Interviewer: The target is a DUF306 domain-containing protein from Polaribacter: MISCGSNSENKKTKSDFLNSVQGTWTVSEIKDITKETLSNHRKTPFIKIEGEKISGNNGCNNYFSSILNIDKKSLEFSHFGETRMMCPDMKISNTFGKSISKIETYTVDKETLTFFNAEGEKVLIFTKR

The starting design is a 63-residue minibinder: MNKKYIVKVYDEIEGKWYDFEFRTSHFDEFGDDLVEFNRDNFDVIIRRLGPDKFEVEVRLKNQ

Co-folded model of the target and the binder:
């Protein structure tokens, strides 16, 4: 009889959490941006997650990062790099960029990815593309 | 291939190191050979010169 070599067979690993966030996710809500403003914007921000690789568009510029750490609740990105285009309206891209750079936690299911700031507020909500 | 690079920059004002990671696939996907990381005391500008060649400029901010 194996005494107590517990293998926590149901415990998720980093790889499991990483797999749960894979894919392309289109923003549906941005804190402090009305849904009307977001829906009228010419380019909707998105995040594409491929392994630990992060890429996307913030509504104006393409951007990239990497997942440094992920667990059940926590998600940490590396620094964000981006292209340097100038667009007529920078409100969405600036707000999206500020929000995503300050996230600390997340939730995810098959259809929805949600990012939270250090205060526990929802700052970005995405729908699976 | 999707190669990863890390640029390490010492911020003399804050007294700490920062790591800035980028991948060749990001440049391949953007169609732009220039990207930028913005920090309070400096920016890191990266220009792709070839498949595995990059020019890196650290631009100090006197702010």
């Amino acid at each position: 009889m194996i005494s107590c070599g517990s293998n926590s067979e149901n415990k998720k690993t980093k790889s499991d959490f990483l797999n749960s966030v894979q894919g392309t996710w289109t923003v549906s809500e941005i804190k402090d941006i009305t849904k009307e403003t977001l829906s009228n914007h010419r380019k909707t921000p998105f995040i594409k997650i491929e392994g630990e690789k992060i890429s996307g568009n913030n509504g104006c510029n393409n951007y990239f990062s990497s997942i440094l750490n992920i667990d059940k609740k926590s998600l940490e990105f590396s620094h964000f790099g981006e292209t340097r285009m100038m667009c007529p309206d920078m409100k969405i891209s600036n707000t999206f960029g500020k929000s995503i750079s300050k996230i600390e936690t997340y939730t995810v299911d098959k259809e929805t990815l949600t990012f939270f700031n250090a205060e526990g507020e929802k700052v970005l909500i995405f729908t699976k593309r | 291939m999707n190669k990863k690079y890390i640029v390490k920059v010492y911020d003399e004002i804050e007294g700490k190191w920062y790591d800035f990671e980028f991948r060749t696939s990001h440049f391949d996907e953007f169609g732009d050979d220039l990207v930028e990381f913005n920090r309070d005391n400096f920016d890191v500008i990266i220009r792709r010169l070839g498949p595995d060649k990059f020019e890196v400029e650290v631009r100090l901010k006197n702010q």

How does it sit?

Designer: Its second and third strands and first helix cover the target's Phe64 and the loop from His79 to Arg84. Four binder phenylalanines supply much of the packing. All structures and effects on binding here are computed, not measured.

Interviewer: Is the F20R+F22V variant a poorer binder than the starting design?

Designer: Yes, it is predicted to be far poorer. Binder Phe20 and Phe22, on the second strand, rest against target His79 and Phe64 respectively. With a charged arginine and a small valine there, no reliable pose emerges. Lost aromatic packing is a likely cause, though the two effects cannot be separated.

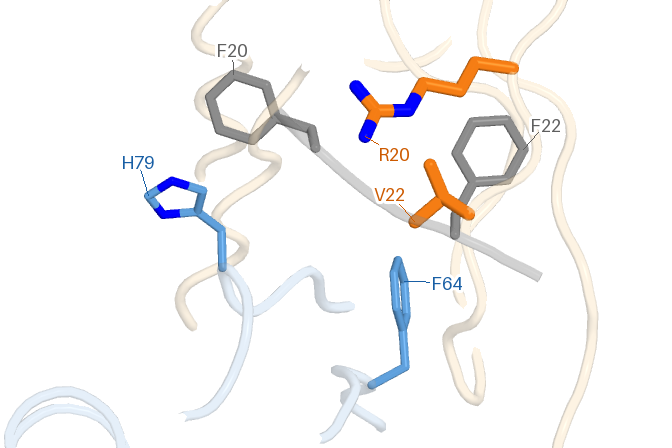
F20R+F22V on the earlier pose near target Phe64 and His79, with old side chains gray, new ones orange and target residues blue. These views use one predicted model apiece and draw its polar contacts as dashes; the text counts only contacts that most of the models share.

Interviewer: How does F20L alone change affinity?

Designer: It lowers predicted affinity, and the binder's placement becomes uncertain. Leucine is still hydrophobic, so target His79 seems to prefer a flat ring at this position.

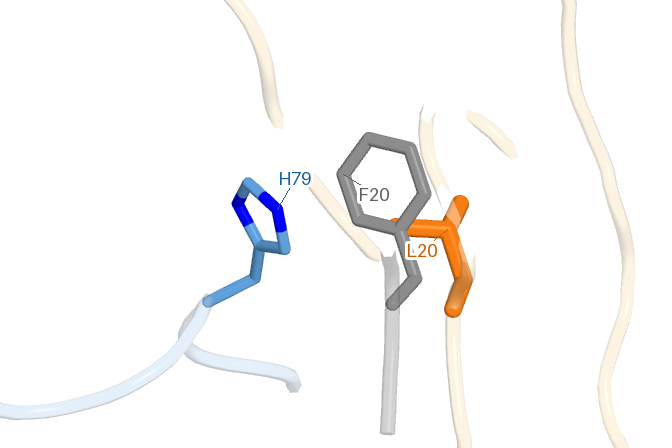
F20L beside target His79.

Interviewer: If D19E+H26D were made, would binding suffer?

Designer: Yes, modelled binding suffers, with no dependable pose. Binder Asp19 only grazes target His79, whereas His26, in the helix, lies against target Lys53 and Phe64 and hydrogen-bonds to the Ile54 backbone. Replacing that ring with a short acid is the likelier cause.

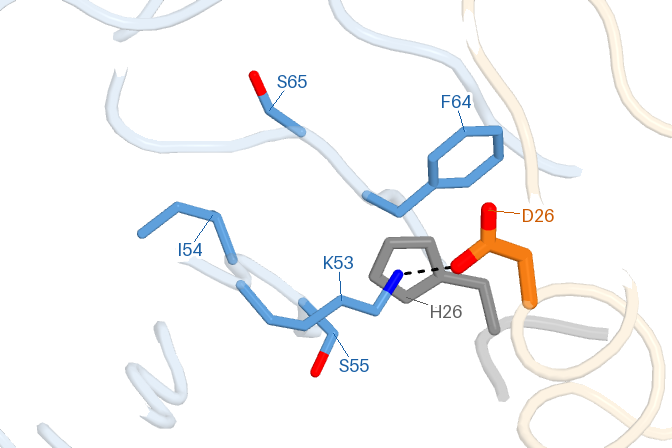
H26D near target Lys53, Ile54 and Phe64.

Interviewer: How should E36N rank against the incumbent, the best design so far?

Designer: Far below it in predicted binding. Binder Glu36, on the third strand, pairs its backbone with target Glu82 and forms a salt bridge with target Arg84. Asparagine could keep the backbone bond, but it is shorter and neutral, which may be why the variant has no convincing placement.

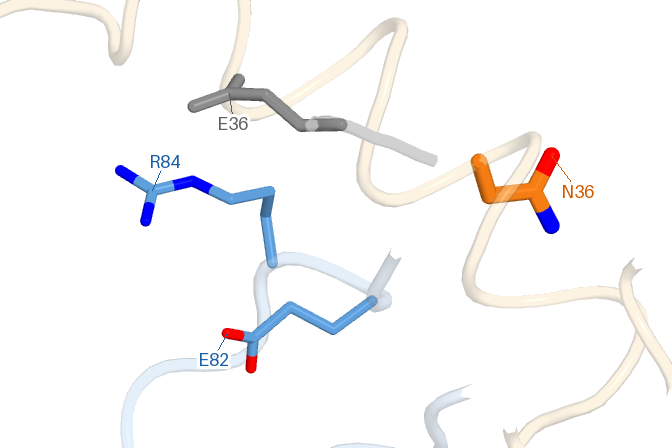
E36N on the earlier pose, with target Glu82 and Arg84.

Interviewer: Sort F30H+D32I: stronger binder, weaker binder, or no change.

Designer: Weaker, by prediction, and its pose is uncertain. Binder Phe30 reaches from the helix to target Asn62, Tyr63, Phe64 and Thr83, while Asp32 meets that threonine from a loop. A more polar histidine may fill the site poorly, but the isoleucine could also contribute.

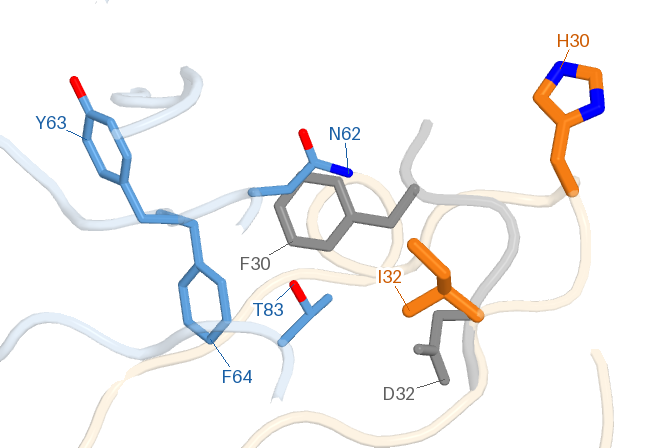
F30H+D32I on the earlier pose, with target Asn62, Tyr63, Phe64 and Thr83.

Interviewer: Is E21P+F30L a poorer binder than the incumbent?

Designer: Yes, it is expected to be much poorer. Binder Glu21 hydrogen-bonds to target Ser66, and the variant cannot be placed reliably. Proline may distort the second strand, while leucine lacks the broad face of Phe30. Either could account for the loss.

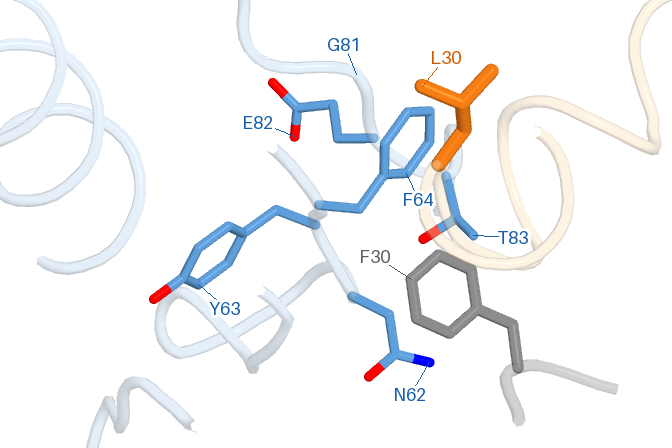
F30L on the earlier pose, near target Asn62, Tyr63, Phe64 and Thr83.

Interviewer: What does L34E do to affinity?

Designer: It raises predicted affinity, making this variant the incumbent. Binder Leu34, on the third strand, hardly reaches target Thr83. Glutamate lies along target Arg84 and forms a salt bridge, plausibly giving it a second acidic partner. Binder Ile45 also gains contact with that arginine, although the binder's positively charged Arg47 now sits close too.

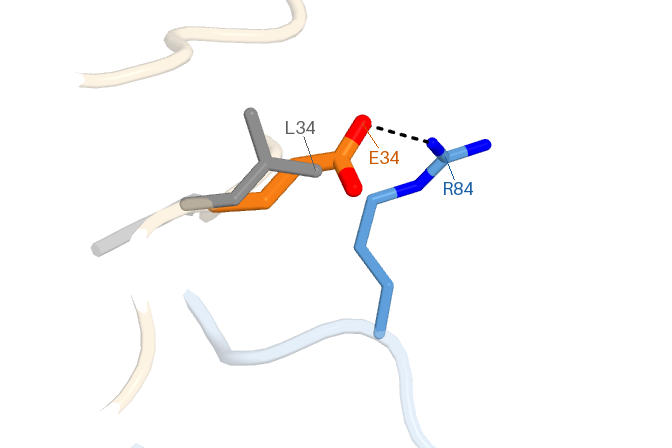
L34E beside target Arg84.

Interviewer: Would binding suffer with F37L?

Designer: Yes, severely, in the prediction. Binder Phe37, on the third strand, nestles among target Phe64, His79, Phe80 and Gly81. Leucine yields no trustworthy pose, suggesting that the full ring is needed to span the target's strand and loop.

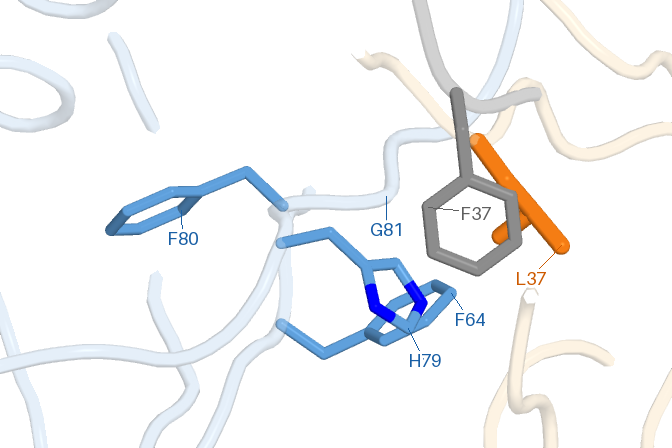
F37L among target Phe64, His79, Phe80 and Gly81.

Interviewer: Where does H26K+E29D rank against the incumbent?

Designer: Far below it in computed binding, with its placement unresolved. Binder His26 contacts target Lys53 and Phe64, and Glu29 forms a salt bridge with the same lysine. A new lysine could repel it, and the shorter aspartate might not reach it. Neither substitution is tested alone.

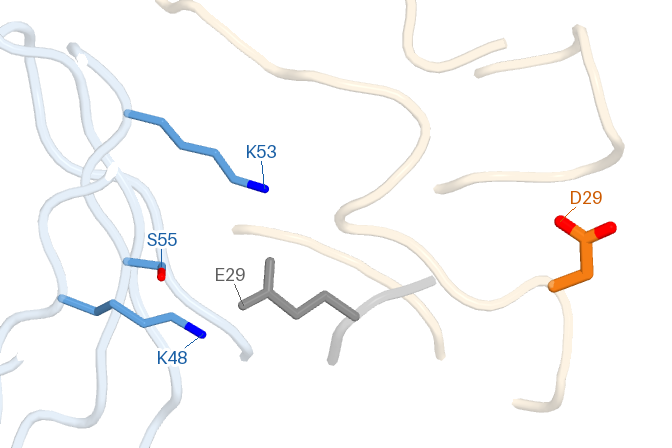
E29D on the earlier pose, with target Lys48, Lys53 and Ser55.

Interviewer: Which bin does D19T fall in: stronger, weaker or no change?

Designer: No predicted change, so the incumbent stays. Aspartate and threonine both merely brush target His79, apparently leaving little to gain or lose.

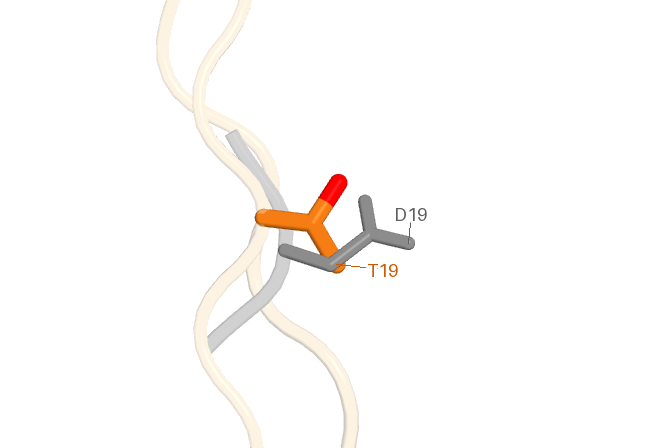
D19T, with no target residue close enough to draw.

Interviewer: Is D32A+R39T a poorer binder than the incumbent?

Designer: No, it is predicted to be better, and both substitutions carry forward. These are binder loop positions: alanine lightens the contact with target Thr83, and threonine gives up the arginine's faint touch on target His79. The contacts do not explain the gain, and neither substitution can take sole credit.

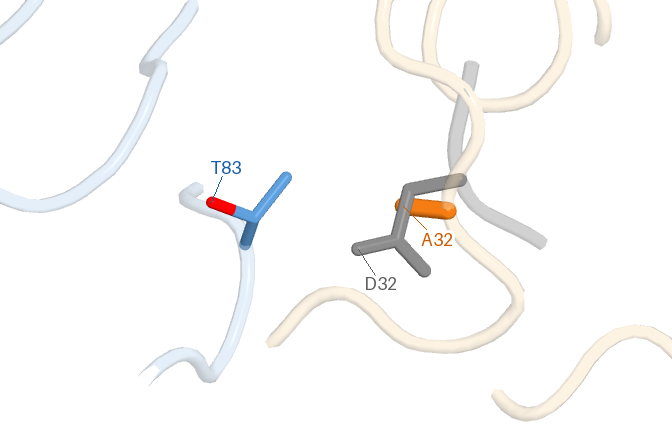
D32A beside target Thr83.

Interviewer: How does Y18N change affinity?

Designer: It raises modelled affinity and joins the incumbent. Binder Tyr18, on the second strand, leans on target His79. Asparagine keeps that contact and adds a hydrogen bond, which probably helps: histidine offers polar nitrogens as well as a ring surface.

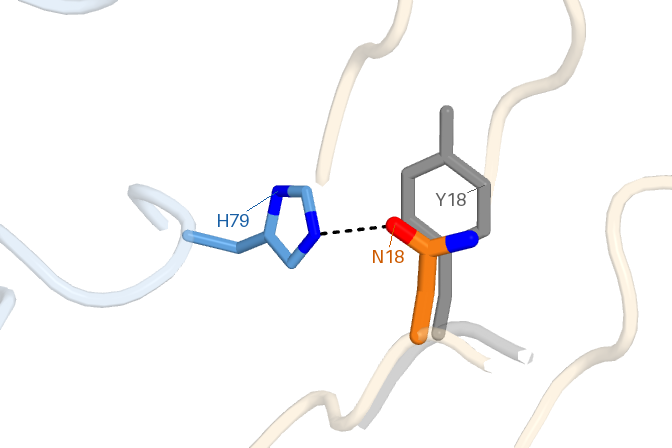
Y18N beside target His79.

Interviewer: If H26Y+V35L were made, would binding suffer?

Designer: No, it is expected to hold steady, and the pair is not kept. Binder Tyr26 retains target Phe64 and adds Lys53, while binder Leu35 retains Phe64 but loses target Glu82. Elsewhere, binder Glu29 regains its salt bridge to target Lys53 and binder Phe30 its contact with Phe64, but binder Asp40 loses a salt bridge to target Lys102. These shifts may cancel.

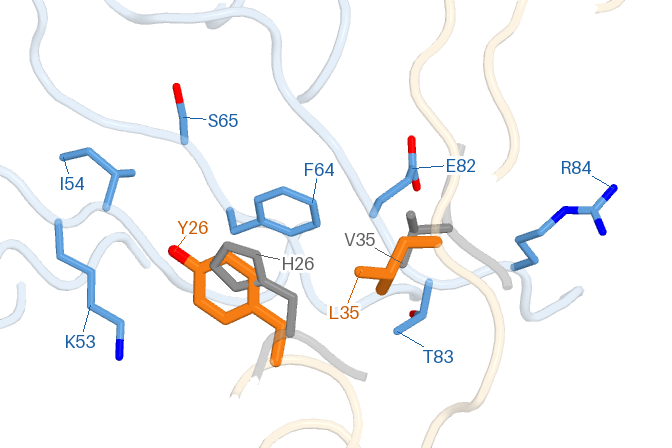
H26Y+V35L near target Lys53, Phe64 and Glu82.

Interviewer: How should V35M be ranked?

Designer: Level with the incumbent in predicted binding, so valine stays. From the third strand, methionine touches target Phe64 and Glu82 as valine does, and also reaches Thr83. The position seems to accept a larger hydrophobic side chain without rewarding it.

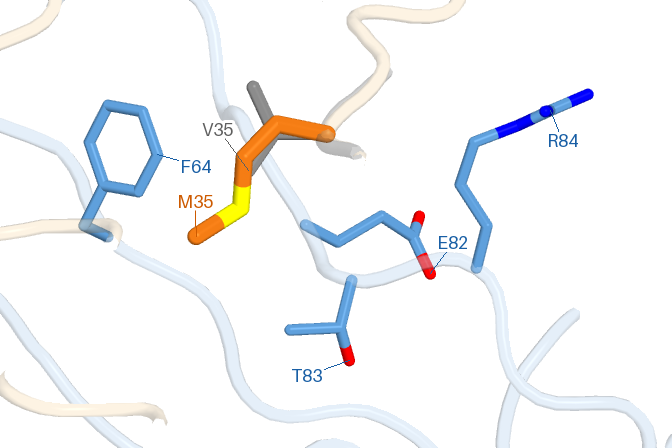
V35M with target Phe64, Glu82, Thr83 and Arg84.

Interviewer: Sort E21Y+D40T: stronger, weaker or no change.

Designer: No change is predicted, and neither is kept. Binder Glu21 by now only skims target Phe64, and tyrosine adds just a glancing contact with target Ser78. Threonine removes the salt bridge from the binder's Asp40 loop to target Lys102, suggesting that it contributes little, unless the tyrosine compensates.

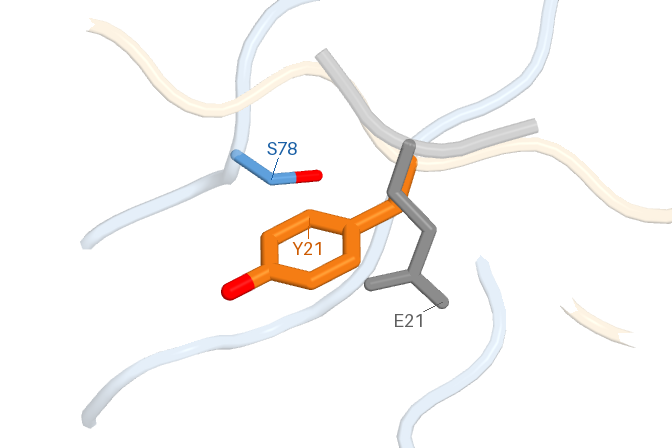
E21Y beside target Ser78.

Interviewer: Is D19K+D40Q a poorer binder than the incumbent?

Designer: No, it is modelled as equivalent, and the incumbent stands. Binder position 19 stays at the fringe of target His79 despite the reversed charge. The bridge to target Lys102 again disappears without evident cost, strengthening the inference that it is dispensable.

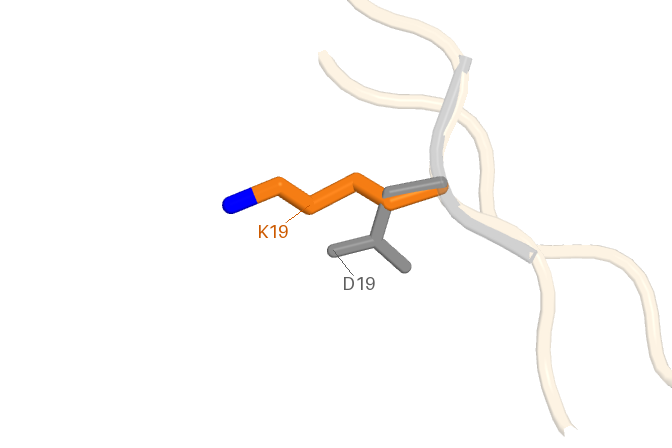
D19K, with no target residue near enough to show.

Interviewer: Which design ranks best overall?

Designer: The one carrying Y18N+D32A+L34E+R39T, predicted to bind far better than the start and with a confidently modelled interface: MNKKYIVKVYDEIEGKWNDFEFRTSHFDEFGADEVEFNTDNFDVIIRRLGPDKFEVEVRLKNQ

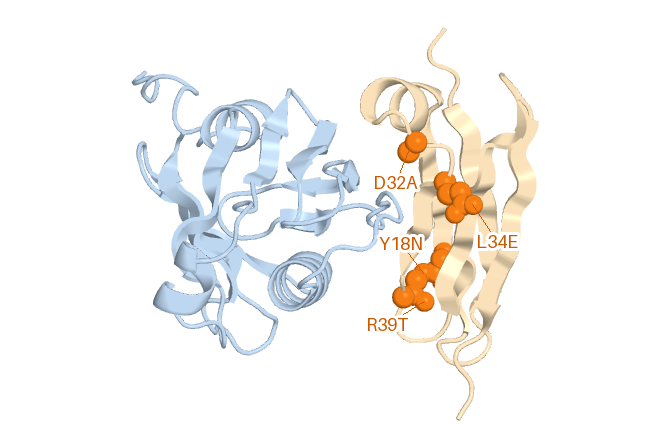
The final complex, with the target pale blue, the binder pale orange and side chains that differ from the start as orange spheres.

Interviewer: What does this target want from a binder?

Designer: The predictions favor aromatic packing around target Phe64 and His79. Binder Phe37 and Phe20 have the clearest support, since even leucine falls short at each. Phe22 and Phe30 also look important, though that evidence comes from paired substitutions. Around this core, the predictions favor binder Glu34 and Glu36 against target Arg84, and a hydrogen-bonding Asn18 beside target His79.

There appears to be latitude for histidine or tyrosine at binder position 26 and for several hydrophobic side chains at 35. Positions 19 and 40 are permissive, and the small Ala32 and Thr39 are favored as a pair. The predictions argue against shrinking the core rings or replacing Glu36 with a short neutral residue and, less certainly, against charge at 26 or proline in the second strand.